# Fitting a helical minibinder to a homing endonuclease

The target is a homing endonuclease, or possibly one domain of it, from an unclassified Hanrivervirus. The site spans helices, strands and loops, and the binder is a three-helix miniprotein of 77 residues.

Target sequence: MCNCKISSEILLSQLRYDDGILYWKEWRKGRKRSLEAGTVNSKGYVKLTVEGVQIYAHRVVWIMHNGDIPQGMEIDHINHDRTDNRIENLRLVTRSINGRNLSMRSNNTIGHIGIIWYENRGKYKVNVKVDGRLIYGGWHTCIESAISAIDRLLIEHGFHENHGKEKSHDQD

Starting binder: QSIGEPPFMILALQLYIPAREEYRKAVEKRGLKKSTLEFMKQLMSEVKKEWDASKDKSAENLQELFERVFKKRLAEQ

This is the structural model for those sequences.
Amino acid sequence: MCNCKISSEILLSQLRYDDGILYWKEWRKGRKRSLEAGTVNSKGYVKLTVEGVQIYAHRVVWIMHNGDIPQGMEIDHINHDRTDNRIENLRLVTRSINGRNLSMRSNNTIGHIGIIWYENRGKYKVNVKVDGRLIYGGWHTCIESAISAIDRLLIEHGFHENHGKEKSHDQD
Amino acid sequence: QSIGEPPFMILALQLYIPAREEYRKAVEKRGLKKSTLEFMKQLMSEVKKEWDASKDKSAENLQELFERVFKKRLAEQ
Repeated sequence: MCNCKISSEILLSQLRYDDGILYWKEWRKGRKRSLEAGTVNSKGYVKLTVEGVQIYAHRVVWIMHNGDIPQGMEIDHINHDRTDNRIENLRLVTRSINGRNLSMRSNNTIGHIGIIWYENRGKYKVNVKVDGRLIYGGWHTCIESAISAIDRLLIEHGFHENHGKEKSHDQD
Repeated sequence: QSIGEPPFMILALQLYIPAREEYRKAVEKRGLKKSTLEFMKQLMSEVKKEWDASKDKSAENLQELFERVFKKRLAEQ
């Protein structure tokens, strides 16, 4: 496996996070005098270089809070603003969703489970996105309590129906 | 190890909604006795056991073992 990944320990040693903005802890030649880390690229993402590796700021923010991003996963912006890198606006998503496993997987998703590890609390913050709104799912340390809370929220918001059920054709 | 391994909870919950909905529909169609919540909790417990025993901690492997355990448990209903 490639050994180019950047650990949270390295990131925390060099960077400070404040309300969606990353700052270098120390100035070096080539860094902004403000210490603000990163620049917006042509696609609207904030990008920076750490230990010679280019990395997106949203990935850095996630890793600093939650540790490594699992293989096959990506970090997504909940409100679709690529420069808004506040940890509460970031979620872990799978790189691809296909219908080969579990017939209900599709891009016509009505609900998402947002889960963020907060190291300073030793807990996961759970949210369920329904109809473009984030619904608070509480703080949890184990999967069983999270499942109970998520299931209750899904019931309350009508997810007992055929939500996410694949149709035989696109139903825009 | 707390850093460097993907947390099971984050990975497994990505698969929760599709699996829950498939089982819920099976309850409606086939009249299954086990509630959706009970089935999902038991499923996640068994997936966790297999995940902990697996040396392959990739999202792809989790997806494969999740699907296998789901199909097995659904067939046992």

Every structure and binding verdict here comes from computation, not experiment. Each candidate is made from the working design, the best so far, and compared with it. Edited residues are always the binder's.

## The face beneath helix 1

In helix 1, Ala12 has no steady target contact and Ala19 only grazes the target's Leu102. Does Ala12→Lys/Ala19→Lys damage the interface?

Result: Yes, predicted binding suffers badly, and the edits are dropped. No reliable pose emerges. Long, charged side chains may not fit where the alanines sit, though either edit could be responsible.

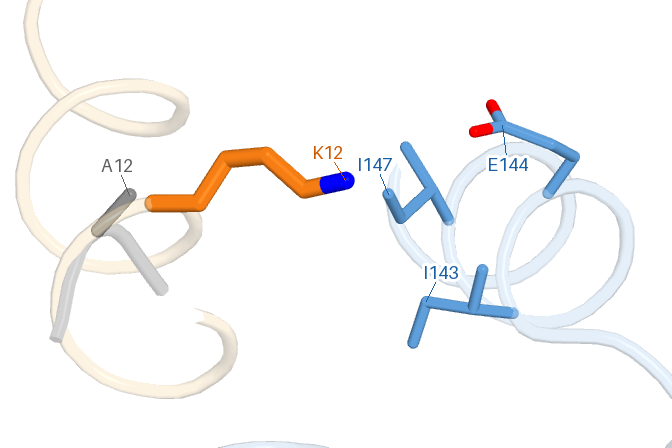
Ala12→Lys near the target's Ile143, Glu144 and Ile147, with the old side chain gray, the new one orange and target residues blue. Each close-up shows one of several predicted models, with close polar atoms joined by dashes; the text follows the consensus of the predictions, so the two can differ.

Phe8 rests on the target's Ile143, and Met9 on Tyr124, Cys142 and Ile143. Does Phe8→Tyr/Met9→Phe retain less affinity than the working design?

Result: No, it is predicted to hold more, and it becomes the working design. The pose shifts. Tyr8 stays on Ile143, while Phe9 keeps methionine's partners and adds the target's Ile115, Val126, His140 and Ala146. A ring plausibly fills this greasy pocket better, although the edits are not tested separately.

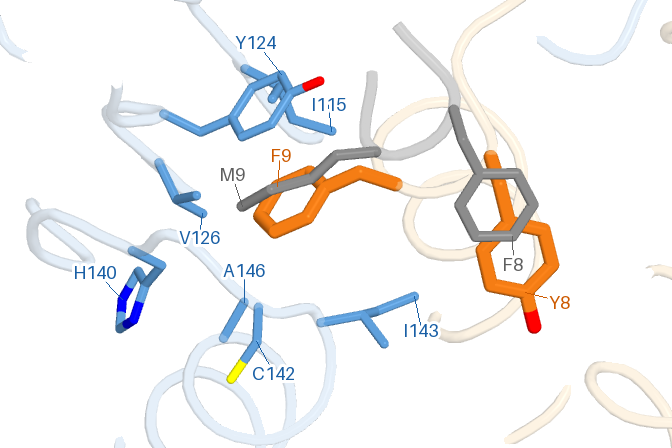
Met9→Phe/Phe8→Tyr with the target's Ile115, Tyr124, Val126 and Ile143.

Pro6 and Pro7 now just brush the target's Pro70 and Tyr124, respectively. Lys33, in a loop, forms backbone hydrogen bonds with the target's Lys165 and Glu166. Is Pro6→Arg/Pro7→Arg/Lys33→Phe a gain, a loss or neutral?

Result: A predicted gain, and all three edits carry forward. In a shifted pose, Arg6 hydrogen-bonds to the backbone of the target's His65 and lies against Asn66, Trp117 and Tyr124. The binder's Gln1 also reaches those two rings. Arg7 and Phe33 make no steady contact. Arginine's reach and flat charged tip suit aromatic neighbors, but removing prolines may also help the helix.

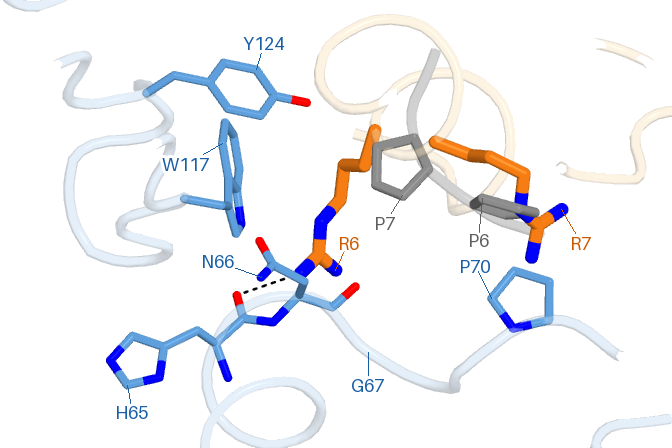
Pro6→Arg/Pro7→Arg near the target's His65, Asn66, Trp117 and Tyr124, with the old binder laid onto the new pose.

## Helices 2 and 3 and the flanks of helix 1

Gly4 has no steady contact, while Met44 in helix 2 leans on the target's Ile147. Does Gly4→Ser/Met44→Phe harm the interface?

Result: No, it likely benefits binding, and both edits join the working design. Ser4 stays clear of the target, but Phe44 covers Ile143 as well as Ile147. The binder's Lys41 also hydrogen-bonds to the target's Ser148. Broader hydrophobic cover is a reasonable explanation, though serine could contribute by steadying helix 1.

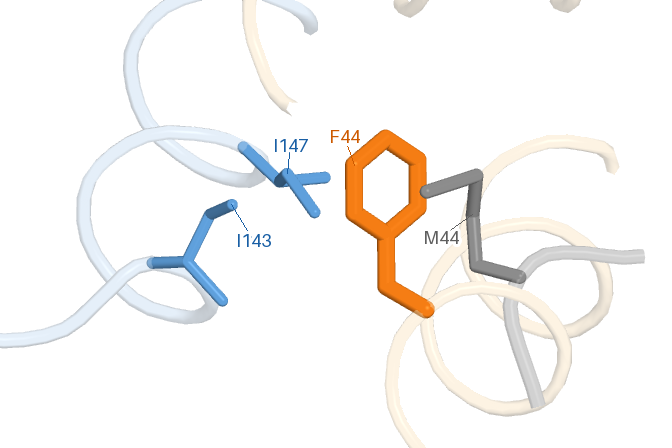
Met44→Phe beside the target's Ile143 and Ile147.

Ile17 in helix 1 sits against the target's Gly111, His112 and Ile113. Phe66 and Glu67 in helix 3 both touch its Leu102. Does Ile17→Met/Phe66→Met/Glu67→Ile retain less affinity?

Result: Yes, far less is predicted, so it is set aside. The pose moves, Met17 keeps only Ile113, and neither helix 3 position holds on to Leu102. Packing thins in two places, and either could matter.

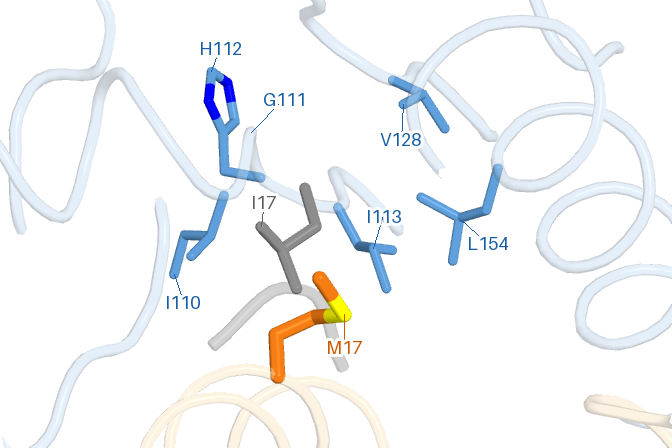
Ile17→Met near the target's Gly111, His112 and Ile113.

Gln1 touches the target's Trp117 and Tyr124, hydrogen-bonding to Tyr124 and the Thr141 backbone. Arg6 lies on the same rings and bonds to His65. Leu37 in helix 2 meets the target's Ile147 and Asp151, with a backbone hydrogen bond to Glu161. How would you label Gln1→Leu/Arg6→Asn/Leu37→Phe: gain, loss or neutral?

Result: A large predicted loss, and nothing is kept. In a shifted pose, Leu1 touches the rings without hydrogen bonds, and Asn6 bonds to Tyr124 instead of His65. Phe37 adds contact with the target's Ser148, while the binder's Lys41 loses its bond there. Asparagine may be too short, or phenylalanine may crowd its neighbor.

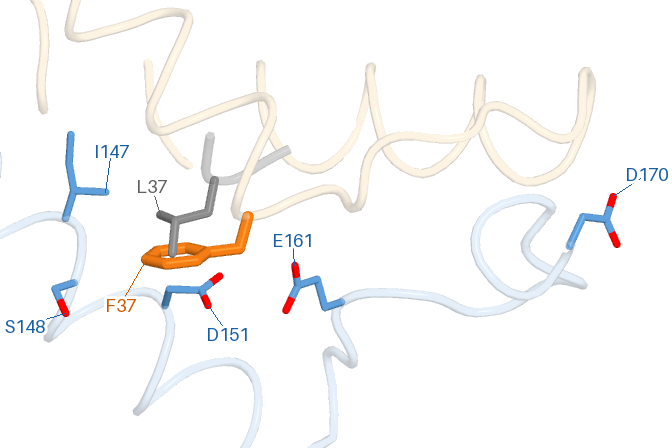
Leu37→Phe with the target's Ile147, Ser148, Asp151 and Glu161.

Leu15 in helix 1 makes no steady contact, and Glu60 in helix 3 skims the target's Pro70 and Gln71. Does Leu15→Ile/Glu60→Lys damage the interface?

Result: Yes, binding likely suffers greatly, and the working design stands. Neither new residue holds a target contact, yet the pose shifts and the binder's Leu13, Tyr16 and Ile17 each lose a partner. The edited positions' contacts don't explain this; branched isoleucine might disturb the binder's own packing.

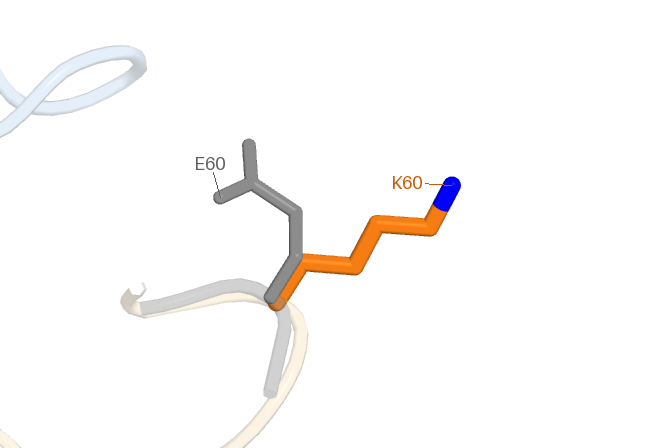
Glu60→Lys, with the old binder laid onto the new pose and no target residue close enough to draw.

## Along helix 1 and the start of helix 2

Ile10 nestles against the target's Trp62, Asn66 and Ile115, while Ala12 now grazes Ile143. Does Ile10→Ser/Ala12→Arg retain less affinity?

Result: Yes, the prediction is for much less, and the candidate is discarded. It has no dependable pose. Serine probably leaves a hydrophobic gap, and arginine, like lysine earlier, puts bulk and charge at position 12.

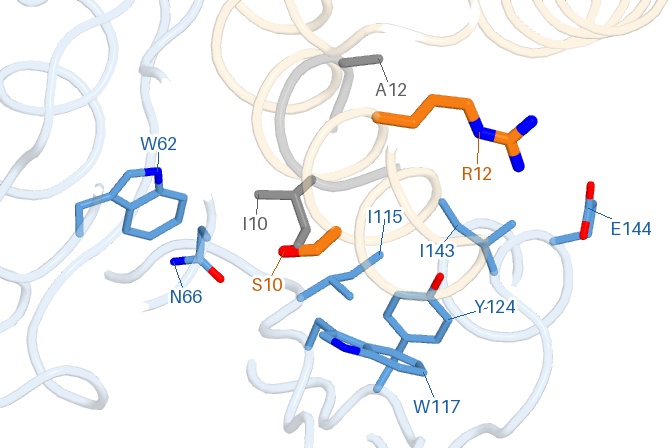
Ile10→Ser/Ala12→Arg near the target's Trp62, Asn66, Ile115 and Ile143.

Arg6 links the target's His65, Trp117 and Tyr124, and Leu37 meets its Ile147, Asp151 and Glu161. Is Arg6→Ile/Leu37→Ala a gain, a loss or neutral?

Result: A heavy computed loss, so neither edit stays. The model cannot place the binder with confidence. Isoleucine has no side-chain hydrogen-bond donor for His65, and alanine offers little surface to Ile147, so two separate footholds may weaken together.

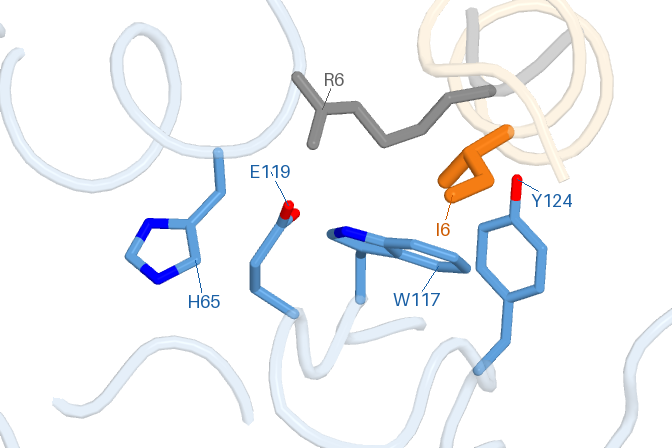
Arg6→Ile near the target's His65, Trp117 and Tyr124, with the candidate laid onto the working design's pose.

Ile17 covers the target's Gly111 through Ile113, while Lys34, in a loop, has no steady partner. Does Ile17→Ser/Lys34→Gln hurt the interface?

Result: Yes, predicted binding falls sharply, and the edits are left behind. Ser17 touches the target's Ile110 and hydrogen-bonds to the Gly111 backbone; Gln34 makes no steady contact. The binder's Leu13 loses the target's Ile113, Ala146 and Ile150. A new hydrogen bond seems poor compensation for lost hydrophobic packing.

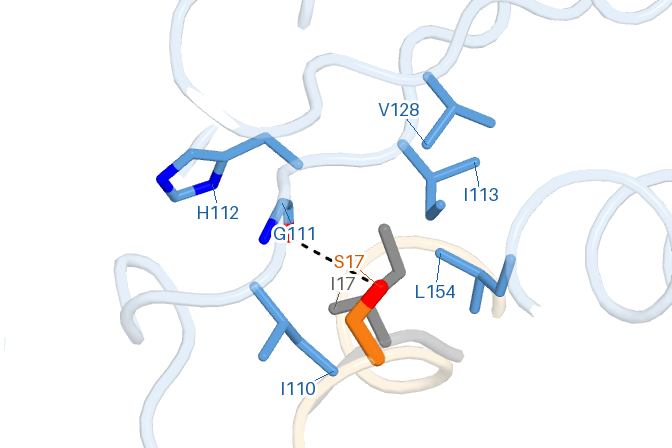
Ile17→Ser near the target's Ile110, Gly111, His112 and Ile113.

Arg6 bonds to the target's His65 beside Trp117 and Tyr124, and Ala59 in helix 3 rests on its Pro70. Does Arg6→Glu/Ala59→Glu retain less affinity?

Result: Yes, it is expected to retain far less and is not adopted. Glu6 still touches both rings in a shifted pose but loses His65. Glu59 leaves Pro70, and the binder's Gln1 slips off the rings. A carboxylate cannot replace arginine as a hydrogen-bond donor, which may explain part of the drop.

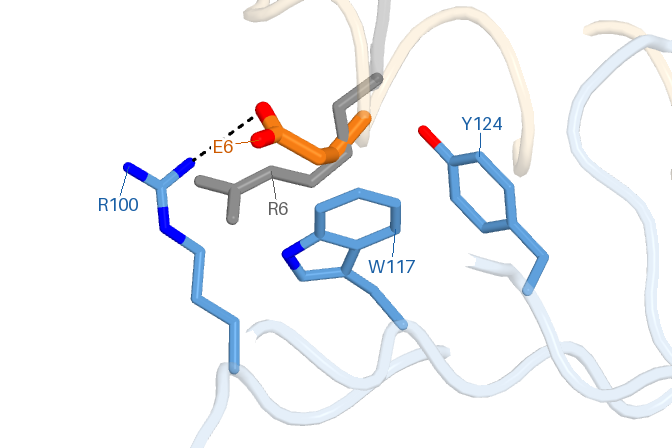
Arg6→Glu near the target's Arg100, Trp117 and Tyr124, with the old binder laid onto the new pose.

Gln14 touches the target's Leu92 and Ile115 and hydrogen-bonds to the backbone of Ile113, which Ile17 also contacts along with Gly111 and His112. Would you call Gln14→Leu/Ile17→Gln a gain, a loss or neutral?

Result: A large predicted loss, and the working design is unchanged. No trustworthy pose is found. The pair trades polar and greasy positions, probably costing both a hydrogen bond and snug packing.

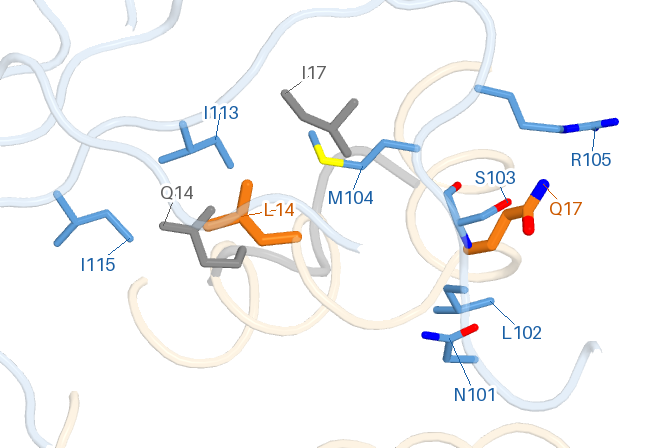
Gln14→Leu/Ile17→Gln near the target's Leu102, Met104, Ile113 and Ile115, with the candidate laid onto the working design's pose.

Arg6 holds the target's His65, Trp117 and Tyr124, while Leu37 sits by its Ile147, Asp151 and Glu161. Does Arg6→Glu/Leu37→Asn damage the interface?

Result: Yes, binding likely suffers severely, and both edits are dropped. The binder's placement is unresolved. Beyond the charge reversal at position 6, polar asparagine is probably a poor partner for Ile147.

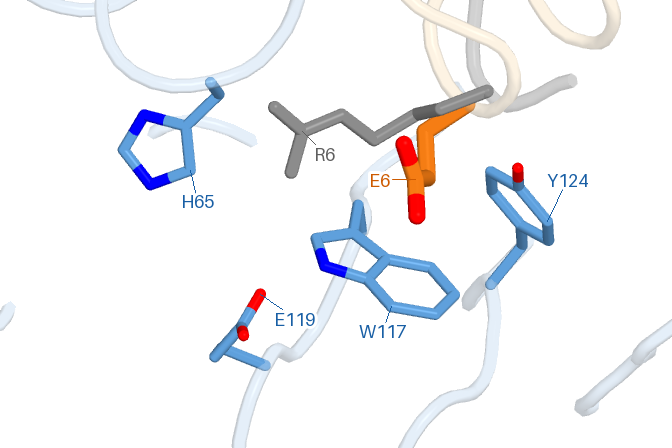
Arg6→Glu near the target's His65, Trp117, Glu119 and Tyr124, with the candidate laid onto the working design's pose.

## The N-terminus and the rim

Gln1 contacts the target's Trp117, Tyr124 and Thr141; Tyr8 contacts Ile143; and Leu37 contacts Ile147, Asp151 and Glu161. Does Gln1→Met/Tyr8→Glu/Leu37→Met retain less affinity?

Result: Yes, much less by prediction, so it goes no further. Met1 and Glu8 have no steady contacts. Met37 touches Asp151 and Glu161 but not Ile147, and the binder's Lys41 loses the target's Ser148. Reduced cover over the two isoleucines is a plausible cause.

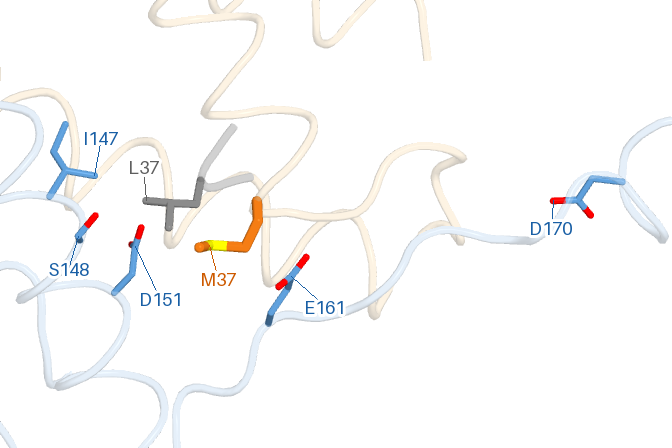
Leu37→Met with the target's Ile147, Ser148, Asp151 and Glu161.

Gln1 lies on the target's Trp117 and hydrogen-bonds to Tyr124 and Thr141, while Glu60 brushes its Pro70 and Gln71. Is Gln1→Ile/Glu60→His a gain, a loss or neutral?

Result: Neutral in the prediction, so the working design stays. Ile1 keeps only Trp117, and His60 has no steady partner. Gln1's hydrogen bonds appear dispensable, suggesting that earlier losses involving this position owe more to the accompanying edits.

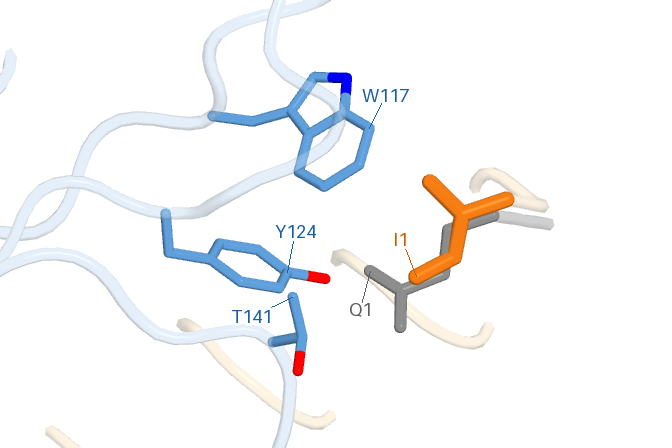
Gln1→Ile beside the target's Trp117, Tyr124 and Thr141.

## What this target wants

The best design carries Gly4→Ser/Pro6→Arg/Pro7→Arg/Phe8→Tyr/Met9→Phe/Lys33→Phe/Met44→Phe. It is predicted to bind far better than the start, with a confidently modelled interface.

Final binder: QSISERRYFILALQLYIPAREEYRKAVEKRGLFKSTLEFMKQLFSEVKKEWDASKDKSAENLQELFERVFKKRLAEQ

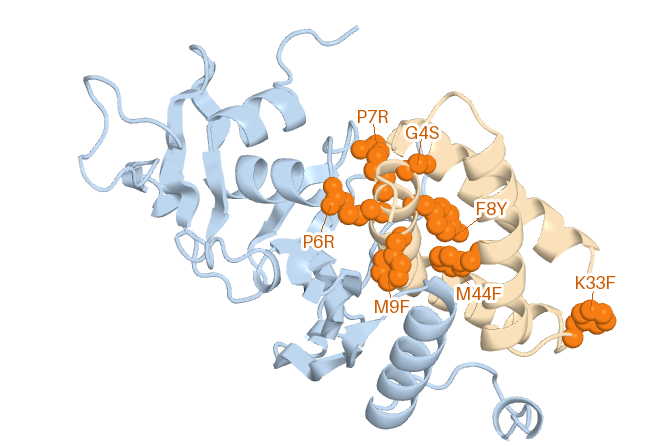
The whole final complex, with the target pale blue, the binder pale orange and side chains that differ from the start as orange spheres.

Since every candidate combines edits, preferences at single positions are inferences. The predictions favor a hydrophobic stripe along helix 1: an aromatic Phe9 among the target's Ile115, Tyr124 and Val126, with aliphatic Ile10 on Trp62 and Leu13 and Ile17 on Ile113. They also favor covering the target's Ile143 and Ile147 with the binder's Tyr8, Tyr16, Leu37 and Phe44.

Polar side chains border this core. Long, positive Arg6 reaches the target's His65 backbone, Gln14 bonds to its Ile113 backbone, and Lys41 bonds to its Ser148. Arg20, never edited, forms a salt bridge with the target's Asp151.

The predictions disfavor candidates that replace Arg6, Ile17 or Leu37, make position 10 small and polar, or put a long, charged side chain at position 12. Position 1 looks more forgiving, but Leu15→Ile/Glu60→Lys cautions against assuming that residues with little target contact are free to change.